The target is a toxin from the Microgenomates group, possibly a single domain of it.

Target sequence: MKTVKLVFAFAWDKGNREKPKQHGLTLEETEEAFFDENKIIFADWKHSVTEQRVTLFGKTKQGKLLNITYINRGSKIRIITARPINKREVHLYEKAT

Starting minibinder sequence: SRTYEIVVFYDPETGIEFIMSEPKMKEEFLRIYAETGGDAIKAAEAMYALQEEMAKEAGLDLEAILNGEAEEDEEENQ

The two are predicted to dock like this:
């Protein structure tokens, strides 16, 4: 068994920088959700070999709840999709906090 | 400018890597891993089942959450 602590930064490129904008989100606002102390994480534990997908419910500084799907690639977080949380998902976030 | 801590669990017997992006998830996985006698596959299955139960209790499908394309239905938001 082996564990390693890694420090990550966000990766924005042509492939993903427009994804938050499709839902009216800024890049900075999207990043804020990762630092919500009440965030909840759903990881795809079935995909255990490479680039595990993770879905995060987190709140921005202004209180907007986001659903963010991301992967870790090297020392960077690469956001795949980001959108406002939907009504059903709000209940899950509220229950976990 | 901001950093985000992640923990990578590696099982040398199977070559499987798990990325644990949050300390509470790390603690839960390691607890279950110990309970299974160090079986990474069983621990991952238990973590998936735990998450699936959380989603189900809120009326959600975990696989839809993980696929990231669950859009709001305007009819459901009205």
């Amino acid at each position: 068994m082996k564990t390693v602590k890694l420090v990550f930064a966000f990766a924005w490129d042509k492939g993903n920088r427009e994804k938050p904008k499709q839902h009216g989100l800024t890049l900075e606002e999207t990043e804020e959700a990762f630092f919500d102390e009440n965030k909840i994480i759903f990881a795809d534990w079935k995909h255990s070999v490479t680039e595990q997908r993770v879905t995060l419910f987190g709140k921005t500084k202004q209180g907007k709840l986001l659903n963010i799907t991301y992967i870790n690639r090297g020392s960077k977080i690469r956001i795949i999709t980001a959108r406002p949380i939907n009504k059903r998902e709000v209940h899950l976030y509220e229950k976990a906090t | 400018s901001r950093t985000y801590e992640i923990v990578v669990f590696y099982d040398p017997e199977t070559g499987i890597e798990f990325i644990m992006s949050e300390p509470k998830m790390k603690e839960e996985f390691l607890r279950i891993y110990a309970e299974t006698g160090g079986d990474a596959i069983k621990a991952a299955e238990a973590m998936y089942a735990l998450q699936e139960e959380m989603a189900k209790e809120a009326g959600l499908d975990l696989e839809a959450i993980l696929n990231g394309e669950a859009e709001e239905d305007e009819e459901e938001n009205q």

All structures and binding outcomes here are predictions from computed models, not measurements.

Problem 1. Do R2G and F9N weaken or strengthen binding to the target?

Solution. They are predicted to weaken it, so the starting design stays. Binder Arg2 rested against target Phe35, and binder Phe9 against target Met1. Glycine has no side chain and asparagine is small and polar, so either could cost nonpolar contact. The variant has no reliable pose to confirm this.

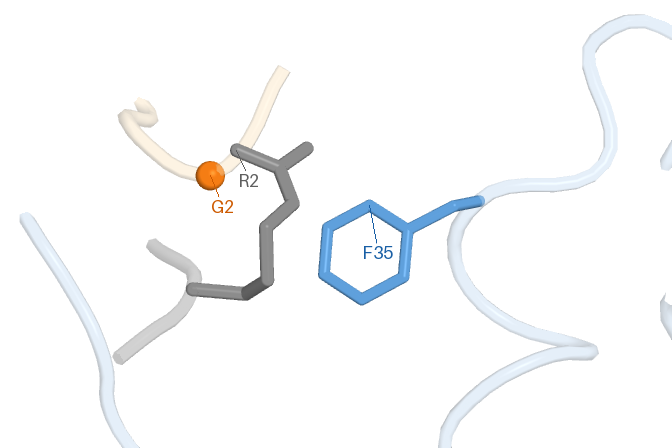
R2G near target Phe35, with the variant laid onto the earlier pose; close-ups show old side chains in gray, new ones in orange and target residues in blue. Dashes in these pictures mark polar contacts in a single prediction; the text goes by what most predictions agree on, which may be fewer bonds.

Problem 2. Does the S21K, E76A variant bind more tightly than the best design so far?

Solution. No, about as tightly in the model, and it is not kept. Binder position 21 only grazes the target as either serine or lysine, and Ala76 gives up just a marginal contact with target Arg88. Both seem peripheral.

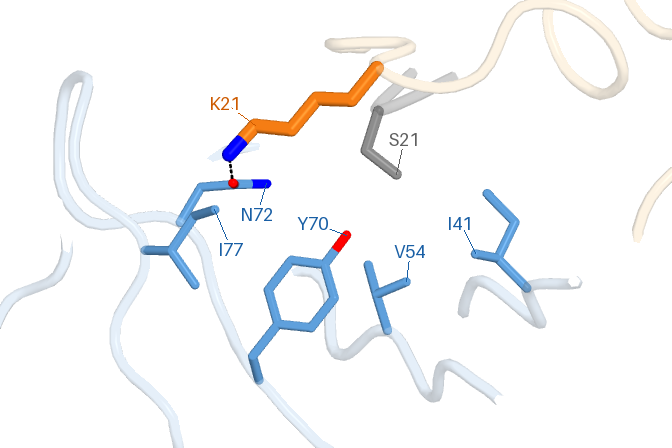
S21K with target Ile41, Val54, Tyr70, Asn72 and Ile77.

Problem 3. Would F18A, A44F and I65Q make the binder better?

Solution. Probably not; predicted binding is worse. Binder Phe18 and Ala44 both touched target Trp45, while binder Ile65 lay against target Phe42, Thr55 and Phe57. The mutations remove one ring, add another where it may not fit, and make a hydrophobic contact polar. With no dependable pose, their effects cannot be separated.

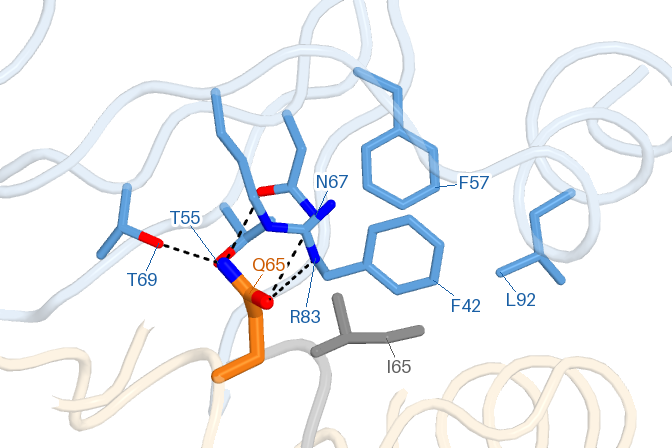
I65Q with target residues including Phe42, Thr55 and Phe57.

Problem 4. For binding, is N77D an upgrade or a downgrade?

Solution. Neither; it is a predicted sideways move and is not kept. This residue in the binder's tail makes no lasting target contact in either form, so the new charge probably has little to act on.

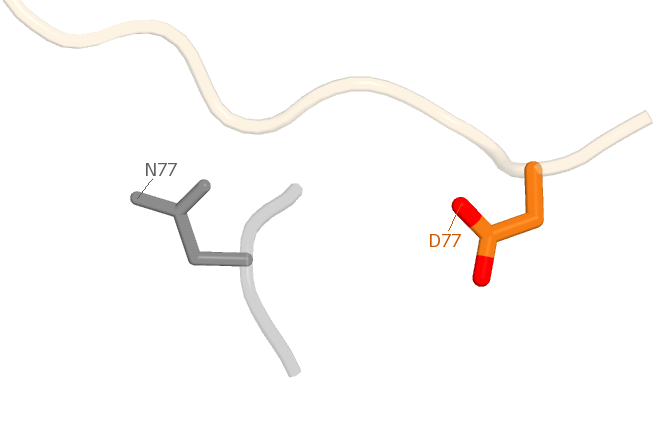
N77D, with the old binder laid onto the new pose and no target residue close enough to draw.

Problem 5. Predict the effect of F18L and L66V on complex formation.

Solution. Complex formation is predicted to be disfavoured. Binder Phe18 contacted target Trp45 and Ser48, and binder Leu66 covered target Phe42, Ala43 and Asp44. Both replacements are hydrophobic but smaller, suggesting that shape and reach matter, although the new pose is uncertain.

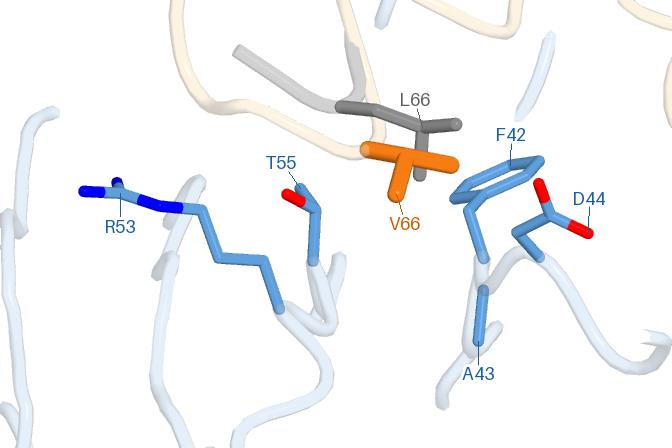
L66V with target Phe42, Ala43, Asp44, Arg53 and Thr55.

Problem 6. Do I19F, Y48H and I65E weaken or strengthen binding?

Solution. They weaken it sharply in the prediction, leaving no trustworthy pose. Binder Ile19 had touched target Asn72, and binder Tyr48 target Lys46. I65E is a plausible culprit, since it puts a charge where isoleucine met target Phe42 and Phe57, but it is not tested alone.

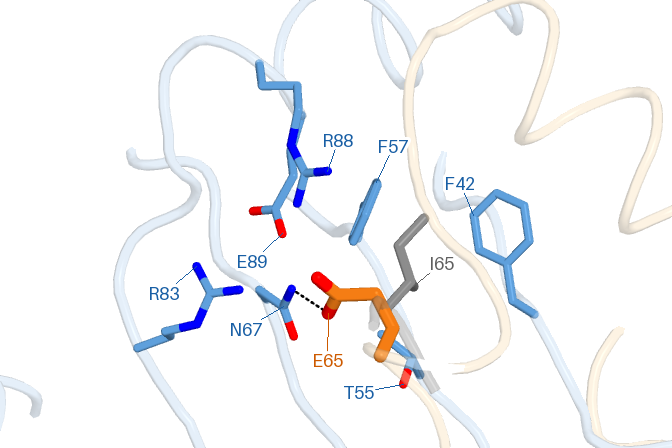
I65E with target residues including Phe42, Thr55 and Phe57.

Problem 7. Does the Y33I, L66N, E76V variant bind more tightly than the best design so far?

Solution. No, it is expected to bind far less tightly, and its placement is unresolved. The binder loses the Tyr33 ring that met target Met1, and polar asparagine replaces the leucine against target Phe42. Either could matter more than E76V, at a position that hardly reached the target.

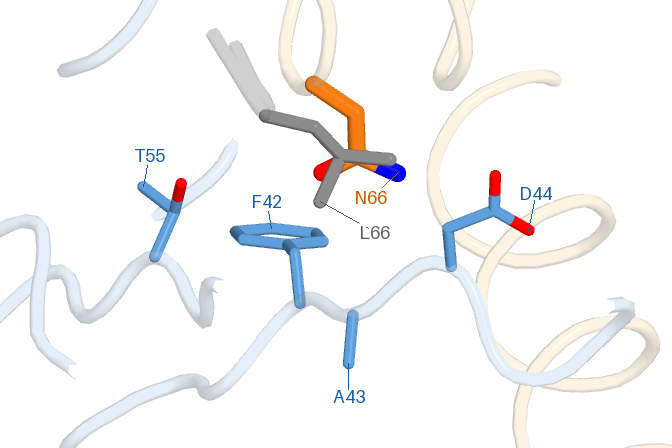
L66N with target Phe42, Ala43, Asp44 and Thr55.

Problem 8. Would I19F, Y48Q and E76I make the binder better?

Solution. Probably not; predicted binding looks unchanged, and the starting design remains. Binder Phe19 keeps the contact with target Asn72 and adds a backbone hydrogen bond to target Gln52. Binder Gln48 still touches target Lys46 and hydrogen-bonds to the backbone of target Trp45, while binder Ile65 loses its bond to target Thr55. Since I19F is tolerated here, it alone is unlikely to explain round 6.

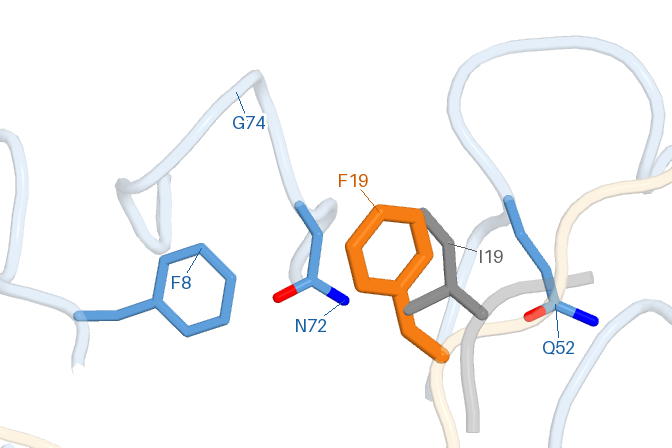
I19F with target Phe8, Gln52, Asn72 and Gly74.

Problem 9. For binding, is I6V an upgrade or a downgrade?

Solution. It is a predicted upgrade and becomes the best design so far. In the binder's first strand, Val6 keeps the backbone hydrogen bond to target Leu6 and the packing against target Phe8, but sheds side-chain contacts with target Leu6 and Asn72. Binder Arg2 now reaches target Phe10. Valine suits strands, and its smaller size may let the paired strands settle together.

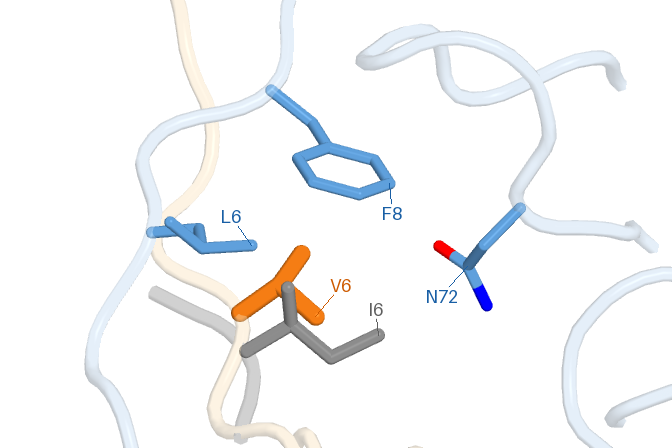
I6V with target Leu6, Phe8 and Asn72.

Problem 10. Predict the effect of E5D and V8F on complex formation.

Solution. Complex formation is predicted to be disfavoured. Shorter Asp5 loses the binder's salt bridge to target Lys5, and bulky Phe8 loses its backbone bond to target Val4. The pose shifts, also breaking the backbone bond between binder Tyr4 and target Phe8. The two mutations seem to disrupt the strand pairing.

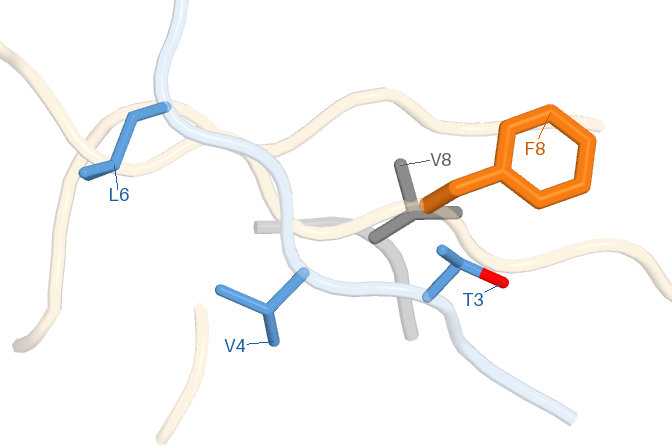
V8F with target Thr3, Val4 and Leu6.

Problem 11. Do A44G, A55E and E72R weaken or strengthen binding?

Solution. They are predicted to weaken it greatly, and no credible pose emerges. Binder Glu72 formed a salt bridge with target Arg83, which arginine would turn into repulsion. Gly44 also removes the methyl group against target Trp45 and may loosen the binder's helix, while Glu55 brings charge near target Leu92. Any of these could contribute.

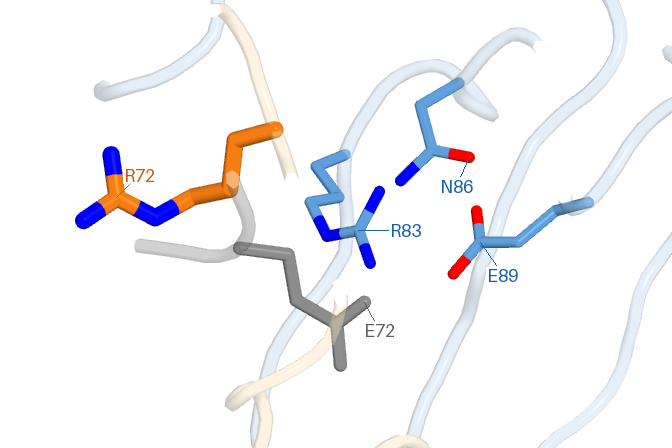
E72R with target Arg83, Asn86 and Glu89.

Problem 12. Does the E22T, L62F, A70D variant bind more tightly than the best design so far?

Solution. Yes, more tightly in the model, and all three mutations carry forward. Binder Asp70 forms a salt bridge with target Arg83, which alanine only brushed. Binder Phe62 meets target Phe42 as leucine did, now with an aromatic ring. Binder Thr22 gives up packing on target Lys39 and Ile41. The salt bridge is an appealing explanation, but nothing isolates it.

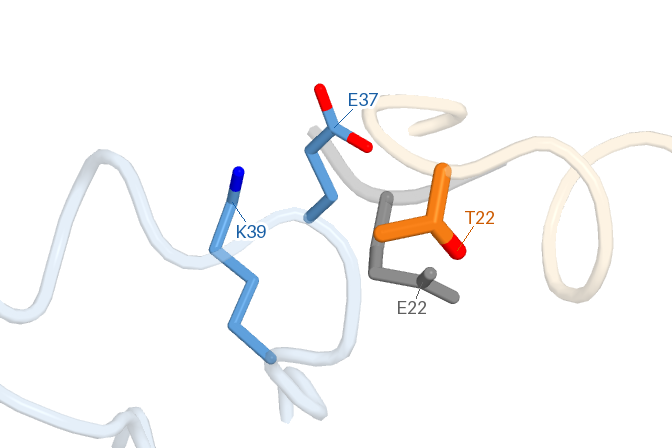
E22T near target Glu37 and Lys39, with the old binder laid onto the new pose.

Problem 13. Would E5V, L66F and G68E make the binder better?

Solution. Probably not; predicted binding is much worse, with no reliable pose. Valine cannot keep binder Glu5's salt bridge to target Lys5, and the larger residues at 66 and 68 may crowd the surface around target Phe42 and Thr55. Smaller, polar and larger replacements for binder Leu66 have all fared poorly, though always alongside other mutations.

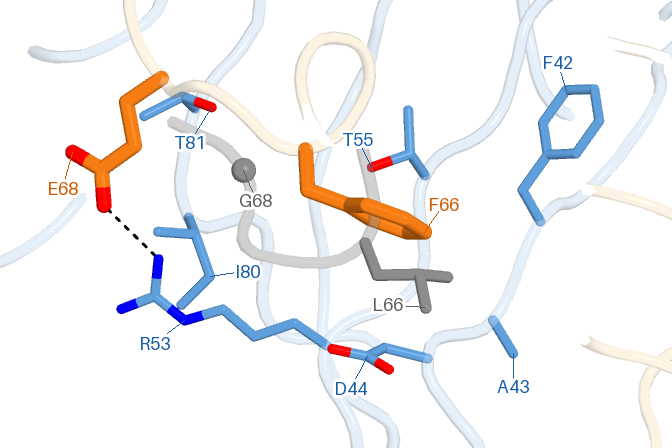
L66F and G68E with target residues including Phe42, Asp44, Thr55 and Thr81.

Problem 14. For binding, is the Y4V, I19L, M20Y variant an upgrade or a downgrade?

Solution. It is a predicted downgrade. Binder Val4 keeps most of tyrosine's contacts but loses target Lys39. Binder Leu19 trades target Val49 for Trp45 and Val54, and Tyr20 scarcely touches the target. The salt bridge from binder Glu5 to target Lys5 also disappears, which may contribute, but the contacts point to no single cause.

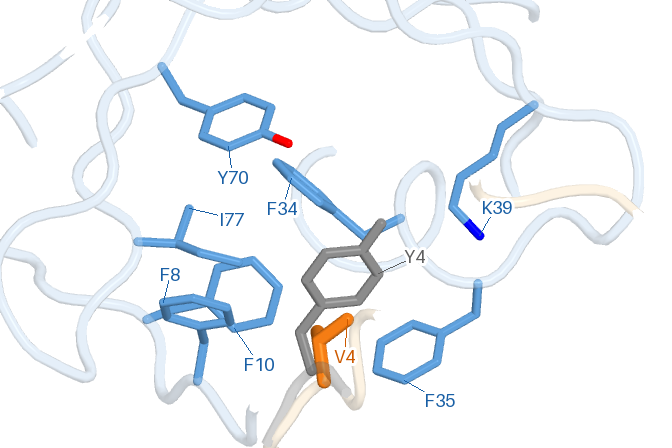
Y4V with target residues including Phe10, Phe34, Phe35, Lys39 and Ile77.

Problem 15. Predict the effect of V6L, I19W and M20S on complex formation.

Solution. Complex formation is predicted to be disfavoured. Binder Leu6 loses the backbone bond to target Leu6 and touches target Ile41 instead. Binder Trp19 spreads over target Ile41, Trp45, Val54 and Asn72, while Ser20 adds little. The extra packing apparently cannot offset poorer strand pairing.

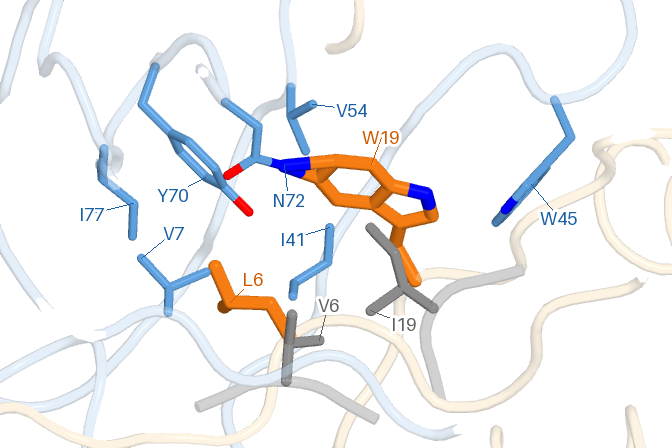
V6L and I19W with target residues including Ile41, Trp45, Val54 and Asn72.

Problem 16. Do E17I and T22S weaken or strengthen binding?

Solution. They are predicted to strengthen it, and both are kept. Binder Ile17 packs against target Val49, which glutamate only skimmed. Binder Ser22 touches target Asn38, pairs its backbone with target Lys39 and hydrogen-bonds to the backbone of target Ala96. Losing threonine's methyl group may let this loop sit closer, though either mutation could supply the gain.

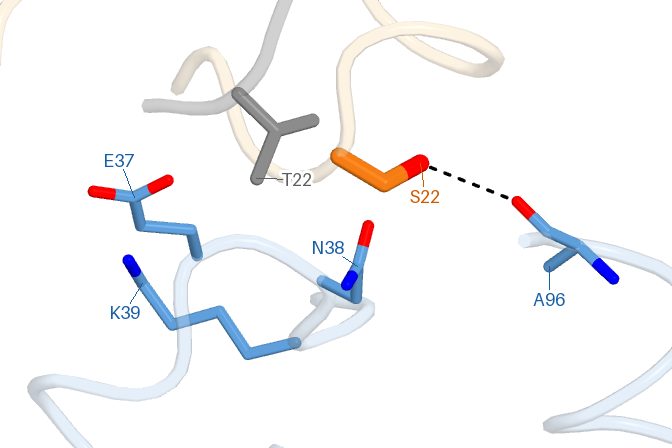
T22S with target Glu37, Asn38, Lys39 and Ala96.

Problem 17. Does the Y4D, I19F variant bind more tightly than the best design so far?

Solution. No, far less tightly according to the model. Binder Asp4 keeps its backbone bond but loses contact with target Phe10, Phe34, Lys39 and Ile77. Binder Phe19 keeps target Ile41 but loses Trp45. Because I19F was tolerated earlier, a charge in this aromatic patch is the likelier cause.

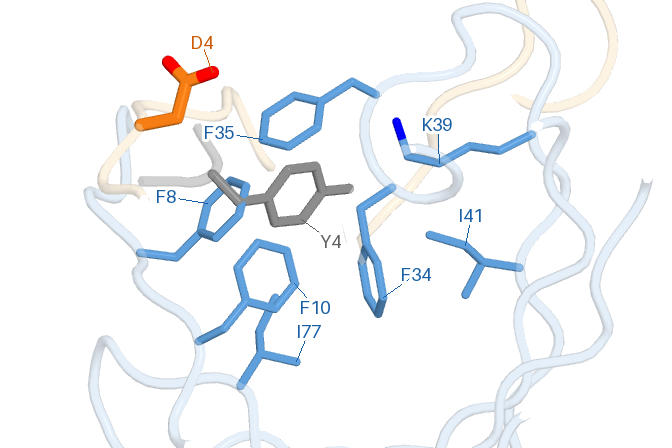
Y4D with target residues including Phe8, Phe10, Phe34, Phe35 and Ile77.

Problem 18. Would E5F and P12T make the binder better?

Solution. Probably not; predicted binding is worse. Binder Phe5 touches target Lys5 and Val7, and binder Thr12 touches target Lys2 as proline did, so the contacts do not explain the loss. Removing an acid beside a lysine, or a loop-stiffening proline, might.

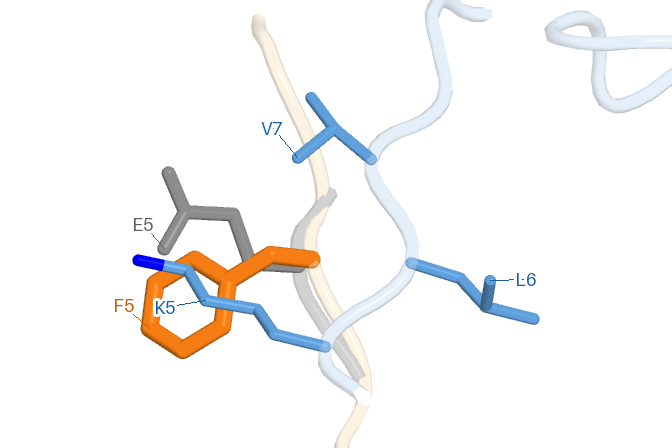
E5F with target Lys5, Leu6 and Val7.

Problem 19. For binding, is the Y4L, I16L, I17E variant an upgrade or a downgrade?

Solution. It is a predicted upgrade and is kept. Binder Leu4 touches fewer residues than tyrosine, but retains target Phe34, Phe35 and the backbone bond to target Phe8. Binder Leu16 gains packing against target Lys46 and His47. The restored Glu17 still meets target Val49, hinting that Ser22 mattered more in round 16. No single mutation can be credited here.

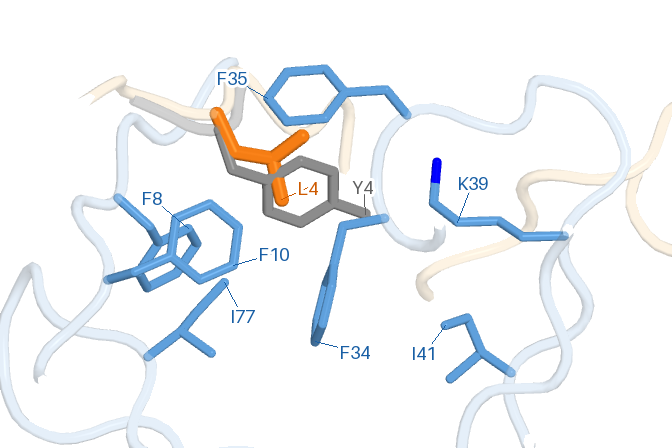
Y4L with target residues including Phe8, Phe34 and Phe35.

This last variant is the overall best, predicted to bind far better than the start, with a confidently modelled interface. It carries Y4L, I6V, I16L, E22S, L62F and A70D.

Final sequence: SRTLEVVVFYDPETGLEFIMSSPKMKEEFLRIYAETGGDAIKAAEAMYALQEEMAKEAGLDFEAILNGEDEEDEEENQ

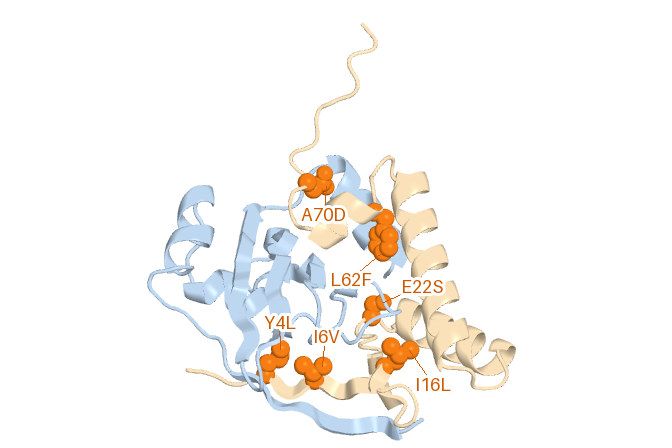
The final complex, with the target pale blue, the binder pale orange and side chains that differ from the start as orange spheres.

The predictions favour a binder strand whose positions 4, 6, 8 and 10 pair with the backbone of target Phe8, Leu6, Val4 and Lys2. They favour leucine or tyrosine at binder position 4 against target Phe34 and Phe35, compact valines at 6 and 8, and glutamate at 5 beside target Lys5.

Around target Phe42 and Trp45, they favour well-fitted hydrophobic residues: binder Phe18, Ala44, Phe62, Ile65 and Leu66. At the edges, the preferred design has binder Leu16 against target Lys46 and His47, a small Ser22 bonding to the target backbone, and acidic Asp70 facing target Arg83.

The models argue against extra bulk at binder positions 6 and 8, polar or charged residues at 4, 65 and 66, and positive charge near target Arg83. Most of this evidence comes from combined mutations, so the patterns are firmer than any single assignment.